# Side-chain swaps in a minibinder against a Burkholderia Arm domain protein

A leucine on a helix of the target, the Arm DNA-binding domain-containing protein from Burkholderia, lay at the center of the site covered by a 64-residue, three-helix minibinder.

Target sequence: MKFDANKIRRMVQGTDEPIDGFAGLRISAGAKRRAWVYRYKSPLDGKMKQIKLGEWPVMPFSAAVTAWEEQREIRSSGLDVALNRKLERERLLEQQREAAKPPYTVKMACRE

Starting binder: SAERRRIRAEIRATFAEIRAVYRGLGVDPDDAYDELRKGADWSIATLERLVSLYRRLRELYAAQ

Structure prediction before any mutation:
Amino acid sequence: MKFDANKIRRMVQGTDEPIDGFAGLRISAGAKRRAWVYRYKSPLDGKMKQIKLGEWPVMPFSAAVTAWEEQREIRSSGLDVALNRKLERERLLEQQREAAKPPYTVKMACRE
Amino acid sequence: SAERRRIRAEIRATFAEIRAVYRGLGVDPDDAYDELRKGADWSIATLERLVSLYRRLRELYAAQ
């Protein structure tokens, strides 16, 4: 949904809605409370997780967007670990391929 | 301070470079972890650039 205070007030208890334009940012409805949450896939175990950023309207939409940006930076740090492991594996595979190559001068050695 | 403003500006620029790499790959940054886990076929040069940019980001956060 786009941010709309009237829609948020009318949300049914036990529901949550994604906020258009802000991947993983959601508004979650309790009986009388509305909570900003960030939902993401953990880089450590691949499972969906969520964290509460604050409560609406005490935390306005602009502050929720700022908190959401900060949590996305933390998620990027987890990607560093996965990315480093992938790079090291690719280097090892390249090293193995180079070690398996035949000598350049095999034909010349056969004549001499 | 001026030093902290410069560090924050470099942090933003570093994130912009990372987003540009993902845009060139046609990958949403939110999906990048799953793409790596599934055995994404990214070049060694691309992997090295991303590693360098994330290392720079960590250095900038440490200097903040």

That leucine, target Leu83, met binder Leu36, Trp42, Leu50, Val51 and Tyr54, with target Leu79, Ala82 and Leu87 extending the nonpolar patch. All structures and outcomes here were computed by prediction, not measured. Each trial made swaps in the best binder so far, the incumbent, and was judged against it.

## 1. F15L/L47V

Binder Phe15 in helix 1 had no stable target contact, while Leu47 in helix 3 rested against target Lys86 and Leu87. The pair was predicted to be very harmful. No reliable pose emerged, so contacts could not explain the loss.

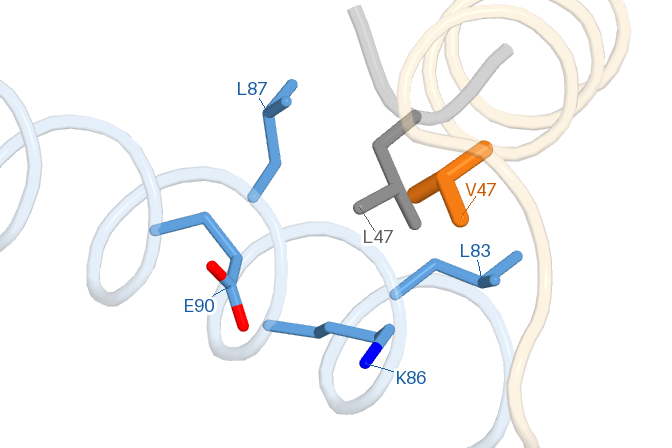
L47V is shown near target Leu83, Lys86, Leu87 and Glu90, with the old side chain gray, the new one orange and target residues blue. Here and below, any dashes link polar atoms that lie close in one sampled model; a bond that most other predictions lack is treated as absent in the text.

## 2. F15L/Y54K/Y61T

In binder helix 3, Tyr54 lay against target Leu79 and Leu83, whereas Tyr61, like Phe15, had no lasting contact. The variant came out ahead in the prediction and became the incumbent.

In a shifted pose, Lys54 formed salt bridges with target Glu73 and Asp80, hydrogen-bonded to Ser76 and the Glu73 backbone, and still touched Leu83. Thr61 hydrogen-bonded to target Glu70 and met Ile74. Leu15 reached target Glu69 and Glu70, and binder Ile11, Arg12 and Arg19 also joined the interface. Engaging this acidic surface probably helped, although no single swap could be credited.

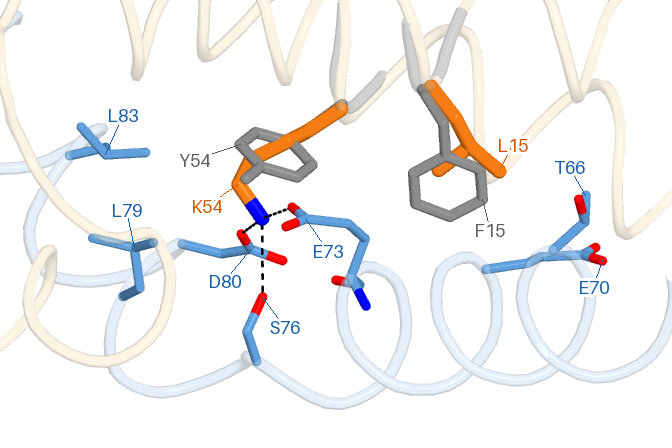
Y54K and F15L are shown near target Glu70, Glu73, Ser76 and Asp80, with the old binder laid onto the new pose.

## 3. A2E

Ala2, at the start of binder helix 1, made no consistent target contact. Predicted affinity rose, and the swap was carried forward. Glu2 found no partner either, and binder Val51 lost touch with target Leu87, so the contacts left the gain unexplained.

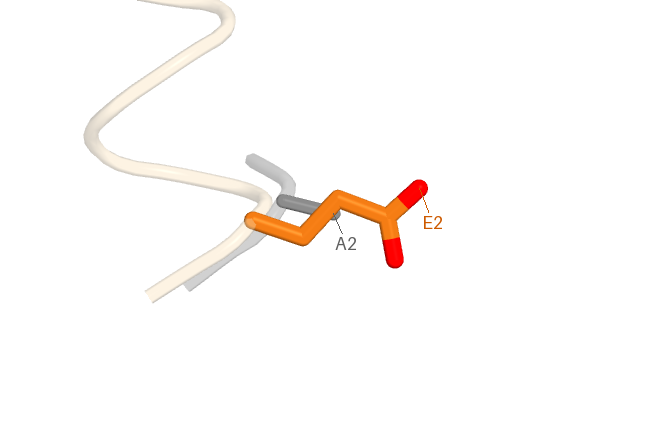
A2E is shown with no target residue close enough to draw.

## 4. D30E/L36N/E48A

In binder helix 2, Asp30 paired with target Arg72, and Leu36 covered Ala82, Leu83 and Lys86. Glu48 in helix 3 touched target Leu87 and formed a salt bridge with Arg91. The variant was a far poorer predicted binder.

It adopted a different pose, with Glu30 and Ala48 disengaged and Asn36 hydrogen-bonded to the backbone of target Pro57. Losing both a nonpolar anchor and a charge pair may have undermined the earlier arrangement.

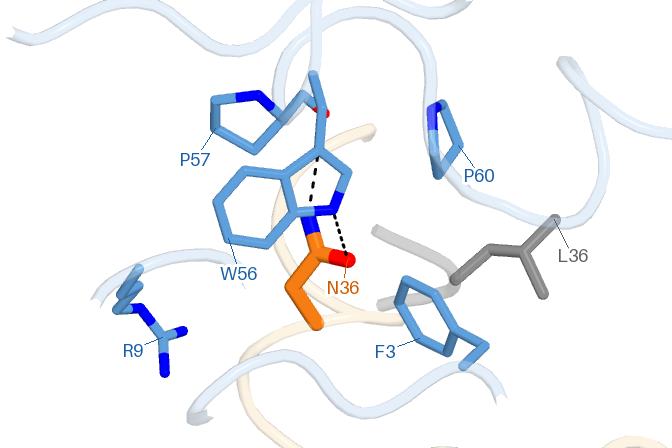
L36N is shown near target Trp56, Pro57 and Pro60, with the old binder laid onto the new pose.

## 5. L15I/Y33E/V51R

Binder Leu15 touched target Glu69 and Glu70, Tyr33 in helix 2 covered target Gly78, Leu79 and Ala82, and Val51 in helix 3 met target Leu83. Predicted affinity fell sharply.

Ile15 now met target Glu70 and Glu73, Glu33 lost target Ala82, and Arg51 lay against target Leu87. Binder Trp42 also left target Leu83. The new charges probably suited the nonpolar patch poorly.

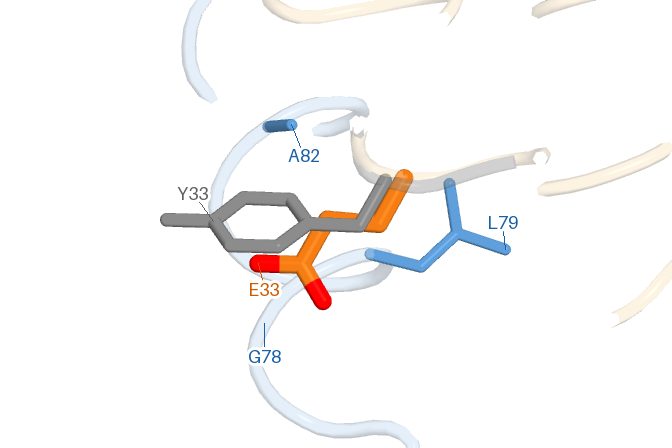
Y33E is shown beside target Gly78, Leu79 and Ala82.

## 6. L47W/R58K/Q64Y

Binder Leu47 contacted target Lys86 and Leu87, Arg58 in helix 3 held target Ile74 and Asp80, and the terminal Gln64 hydrogen-bonded to target Glu70. These swaps were predicted to destabilize the complex severely. The binder could not be placed confidently, leaving crowding by tryptophan and the shorter reach of lysine as conjectures.

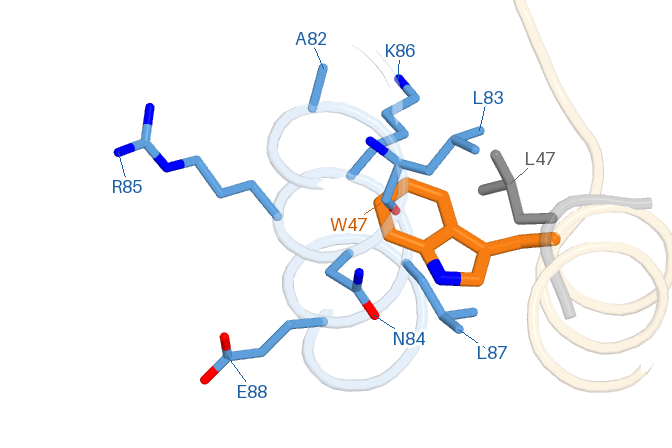
L47W is shown near target Leu83, Lys86 and Leu87, with the variant laid onto the incumbent's pose.

## 7. L15R/K54Y/T61Y

Binder Leu15, Lys54 and Thr61 together engaged target Glu69, Glu70, Glu73 and Asp80. This variant came out far behind in the prediction.

The pose shifted, taking Arg15 to target Leu44 and Asp45, and Tyr54 to target Leu44, Leu79 and Leu83. Tyr61 had no stable partner. Restoring the tyrosines plausibly dismantled the polar network gained in trial 2, though Arg15 may have contributed.

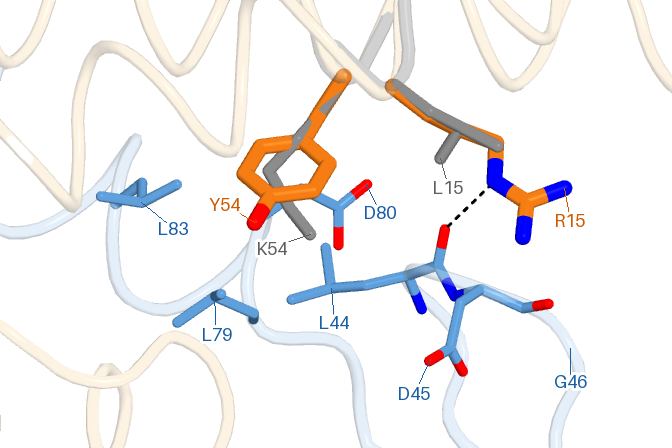
K54Y and L15R are shown near target Leu44, Asp45, Leu79 and Leu83, with the old binder laid onto the new pose.

## 8. Y33L/D41P/T61Y

Binder Tyr33 covered target Gly78, Leu79 and Ala82, and Thr61 engaged target Glu70 and Ile74. Asp41, in a binder loop, had no regular contact. The combination was predicted to be strongly harmful.

Leu33 lost target Ala82, Tyr61 only grazed target Glu70 and Glu73, and helix 1 shed contacts. Tyrosine may have been too bulky to reproduce the threonine's hydrogen bond.

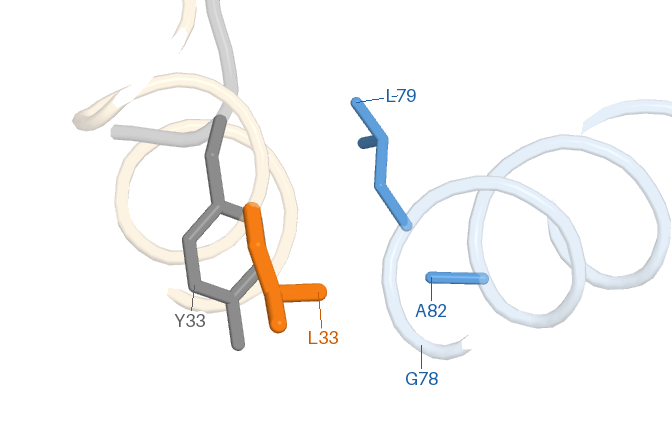
Y33L is shown with target Gly78, Leu79 and Ala82.

## 9. L15I/A32D/I44P

Binder Leu15 met target Glu69 and Glu70, Ala32 in helix 2 touched target Leu79, and Ile44 in helix 3 reached target Glu90 and Glu94. Predicted affinity dropped steeply. No dependable pose was found, perhaps because aspartate faced a leucine or proline disturbed the backbone.

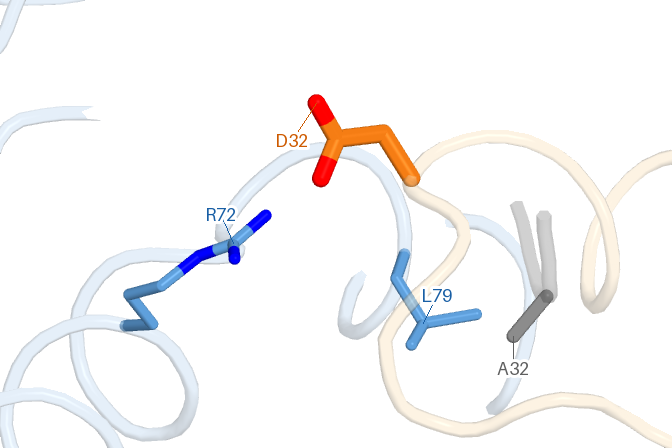
A32D is shown near target Arg72 and Leu79, with the variant laid onto the incumbent's pose.

## 10. I11W/A40R/K54F

Ile11 in binder helix 1 touched target Glu70, loop residue Ala40 brushed target Lys86, and Lys54 bridged target Glu73 and Asp80. The result was a much poorer predicted binder. Its placement was uncertain, but phenylalanine's inability to form salt bridges offered one explanation.

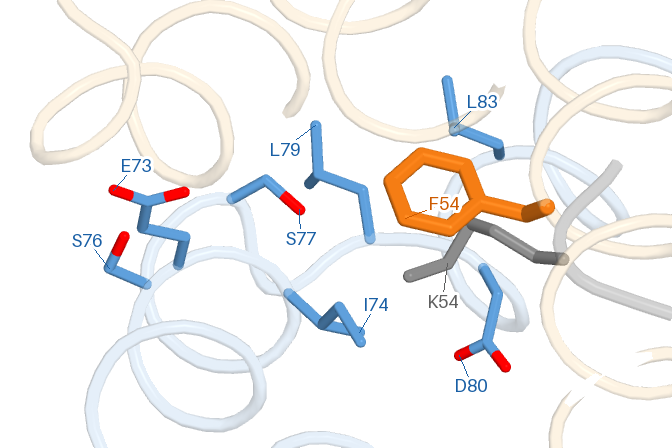
K54F is shown among target Glu73, Ser76, Asp80 and Leu83.

## 11. E48K

Binder Glu48 lay against target Leu87 and paired with Arg91. Reversing its charge was predicted to destabilize the complex greatly. Lys48 kept target Leu87 but lost Arg91, and binder Lys54 left target Leu83. Repulsion from the arginine was the likely cause.

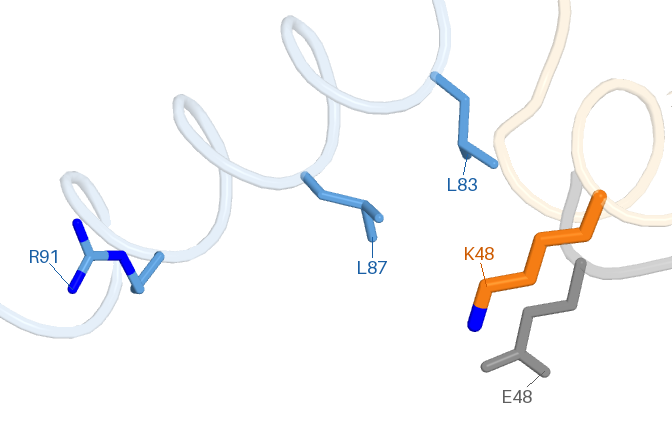
E48K is shown beside target Leu83, Leu87 and Arg91.

## 12. R12T

Arg12 in binder helix 1 rested on target Thr66. The swap was predicted to be essentially harmless but brought no clear gain, so the incumbent stayed. Thr12 made only glancing contact with target Thr66, suggesting that this interaction mattered little.

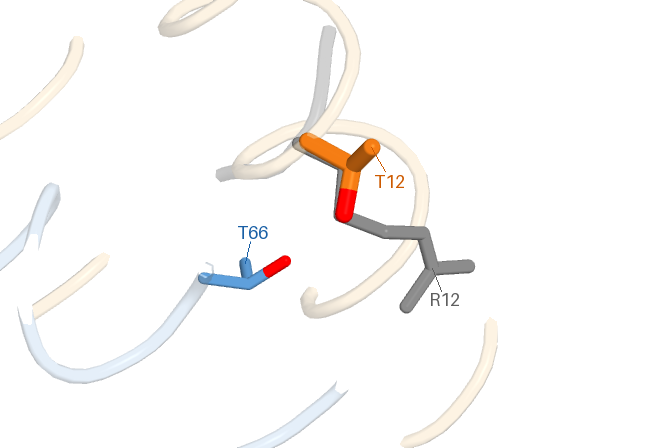
R12T is shown next to target Thr66.

## 13. Y33R/L36F/E48D

Binder Tyr33 and Leu36 covered the patch around target Ala82, while Glu48 paired with target Arg91. The variant finished far behind in the prediction. Without a trustworthy pose, added charge or bulk on the patch and a shortened acid all remained possible causes.

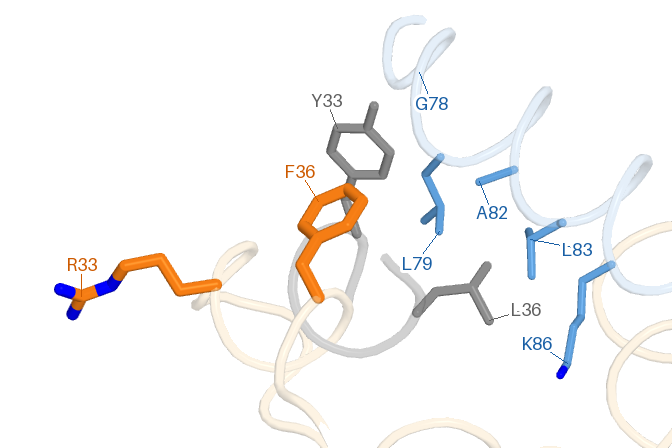
L36F and Y33R are shown near target Leu79, Ala82 and Leu83, with the variant laid onto the incumbent's pose.

## 14. L47Y/E48K

Binder Leu47 and Glu48 together contacted target Lys86, Leu87 and Arg91. Predicted affinity fell heavily, and no clear pose emerged. E48K alone had already been very harmful in the prediction, so the tyrosine's part was unknown.

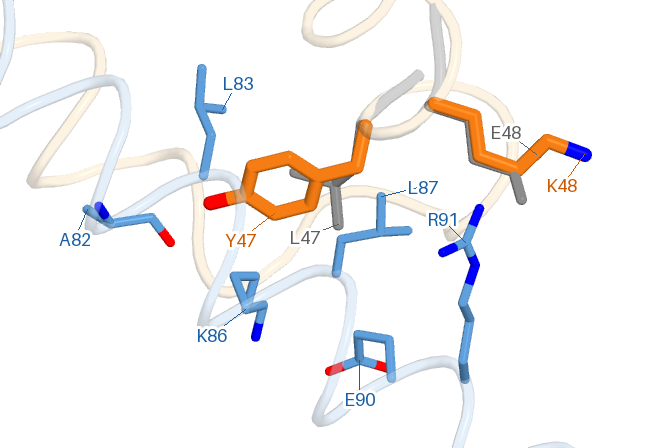
L47Y and E48K are shown near target Lys86, Leu87 and Arg91, with the variant laid onto the incumbent's pose.

## 15. D30E/A40D/R58N

Binder Asp30 paired with target Arg72, and Ala40 skimmed target Lys86. Arg58 bridged to target Asp80 and hydrogen-bonded to the Ile74 backbone. The set was predicted to be highly harmful. The pose was unresolved, though a short, neutral asparagine probably could not replace those arginine interactions.

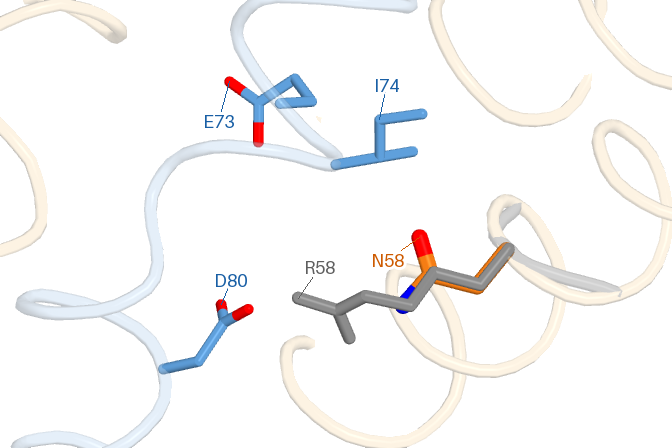
R58N is shown near target Glu73, Ile74 and Asp80, with the variant laid onto the incumbent's pose.

## 16. I11V/R19L/L36N

In binder helix 1, Ile11 touched target Glu70 and Arg19 paired with target Glu69. Leu36 sat over target Ala82, Leu83 and Lys86. A far poorer predicted binder resulted, with no convincing pose. Together with trial 4, this suggested that position 36 needed a nonpolar side chain, although L36N was never isolated.

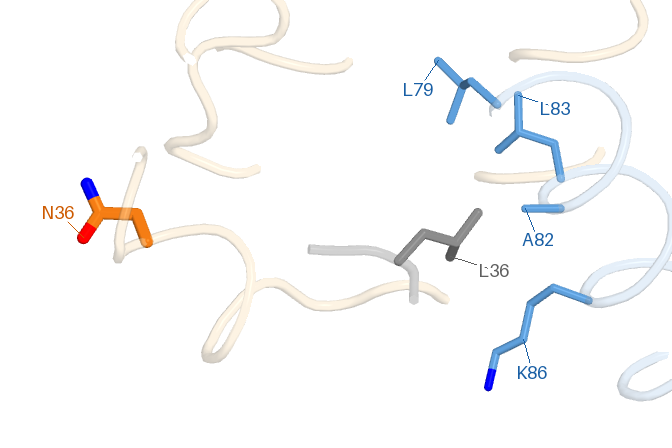
L36N is shown near target Ala82, Leu83 and Lys86, with the variant laid onto the incumbent's pose.

## 17. Y33F/A40N/E48R

Binder Tyr33 covered target Gly78, Leu79 and Ala82, Ala40 grazed target Lys86, and Glu48 paired with target Arg91. The swaps were predicted to destabilize the complex markedly.

Phe33 preserved the ring's contacts and Asn40 gained a hydrogen bond to target Lys86, but Arg48 lost target Arg91. As in trial 11, a positive charge at position 48 was the likeliest problem.

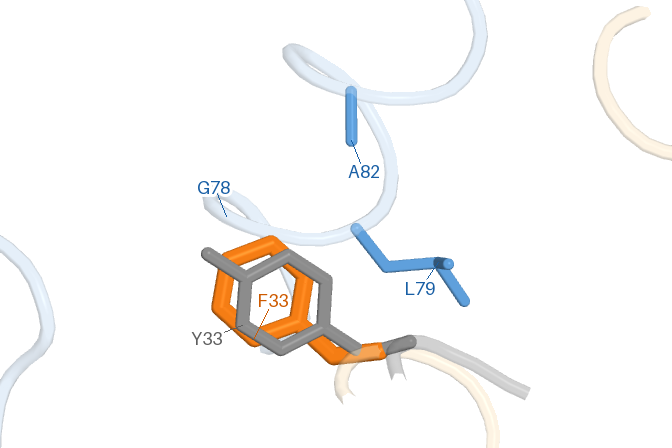
Y33F is shown against target Gly78, Leu79 and Ala82.

## 18. D30N/L47V

Binder Asp30 formed a salt bridge with target Arg72, and Leu47 leaned on target Lys86 and Leu87. The pair was predicted to be helpful and was kept.

Asn30 only brushed target Ala23 and Arg72, while Val47 added target Leu83 and binder Val51 regained target Leu87. Closer nonpolar packing may have outweighed the lost salt bridges, including that of binder Glu48 with target Arg91. L47V had also featured in the setback of trial 1, so its effect may have depended on context.

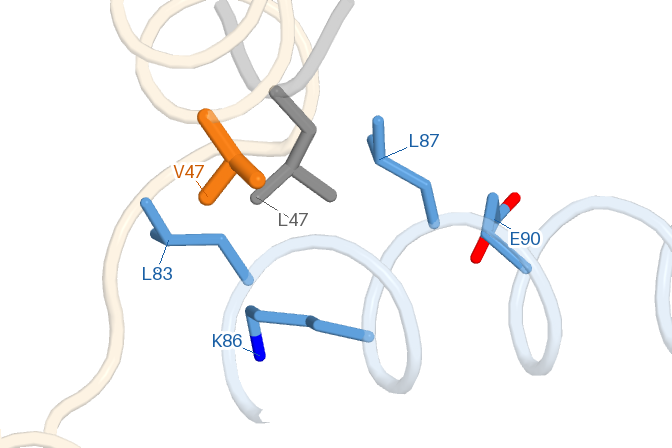
L47V is shown with target Leu83, Lys86, Leu87 and Glu90.

## The final design and the target's preferences

The best design carried A2E/F15L/D30N/L47V/Y54K/Y61T. It was a far better predicted binder than the start, with a confidently modelled interface.

Final binder: SEERRRIRAEIRATLAEIRAVYRGLGVDPNDAYDELRKGADWSIATVERLVSLKRRLRELTAAQ

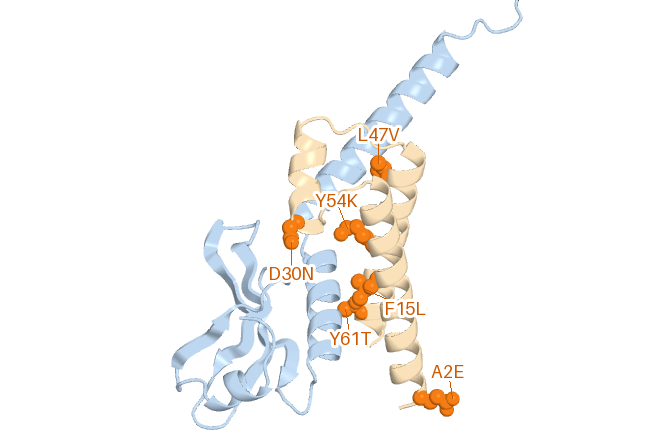
The final complex is shown with the target pale blue, the binder pale orange and side chains that differ from the start as orange spheres.

The predictions favored nonpolar cover for target Leu79, Ala82, Leu83 and Leu87. The binder supplied it through Ala32, an aromatic ring at 33, Leu36, Trp42, Leu50 and compact valines at 47 and 51.

For target Glu69, Glu70, Glu73 and Asp80, they favored positive side chains at binder positions 19, 54 and 58, hydrogen bonds from Tyr22 and Thr61, and aliphatic support at 11, 15 and 18.

The clearest predicted liability was a positive charge at binder position 48, near target Arg91. On the weaker evidence of combined swaps, the predictions also disfavored charges at binder positions 32, 33 and 51, asparagine at 36, and aromatic bulk at 47, 54 and 61.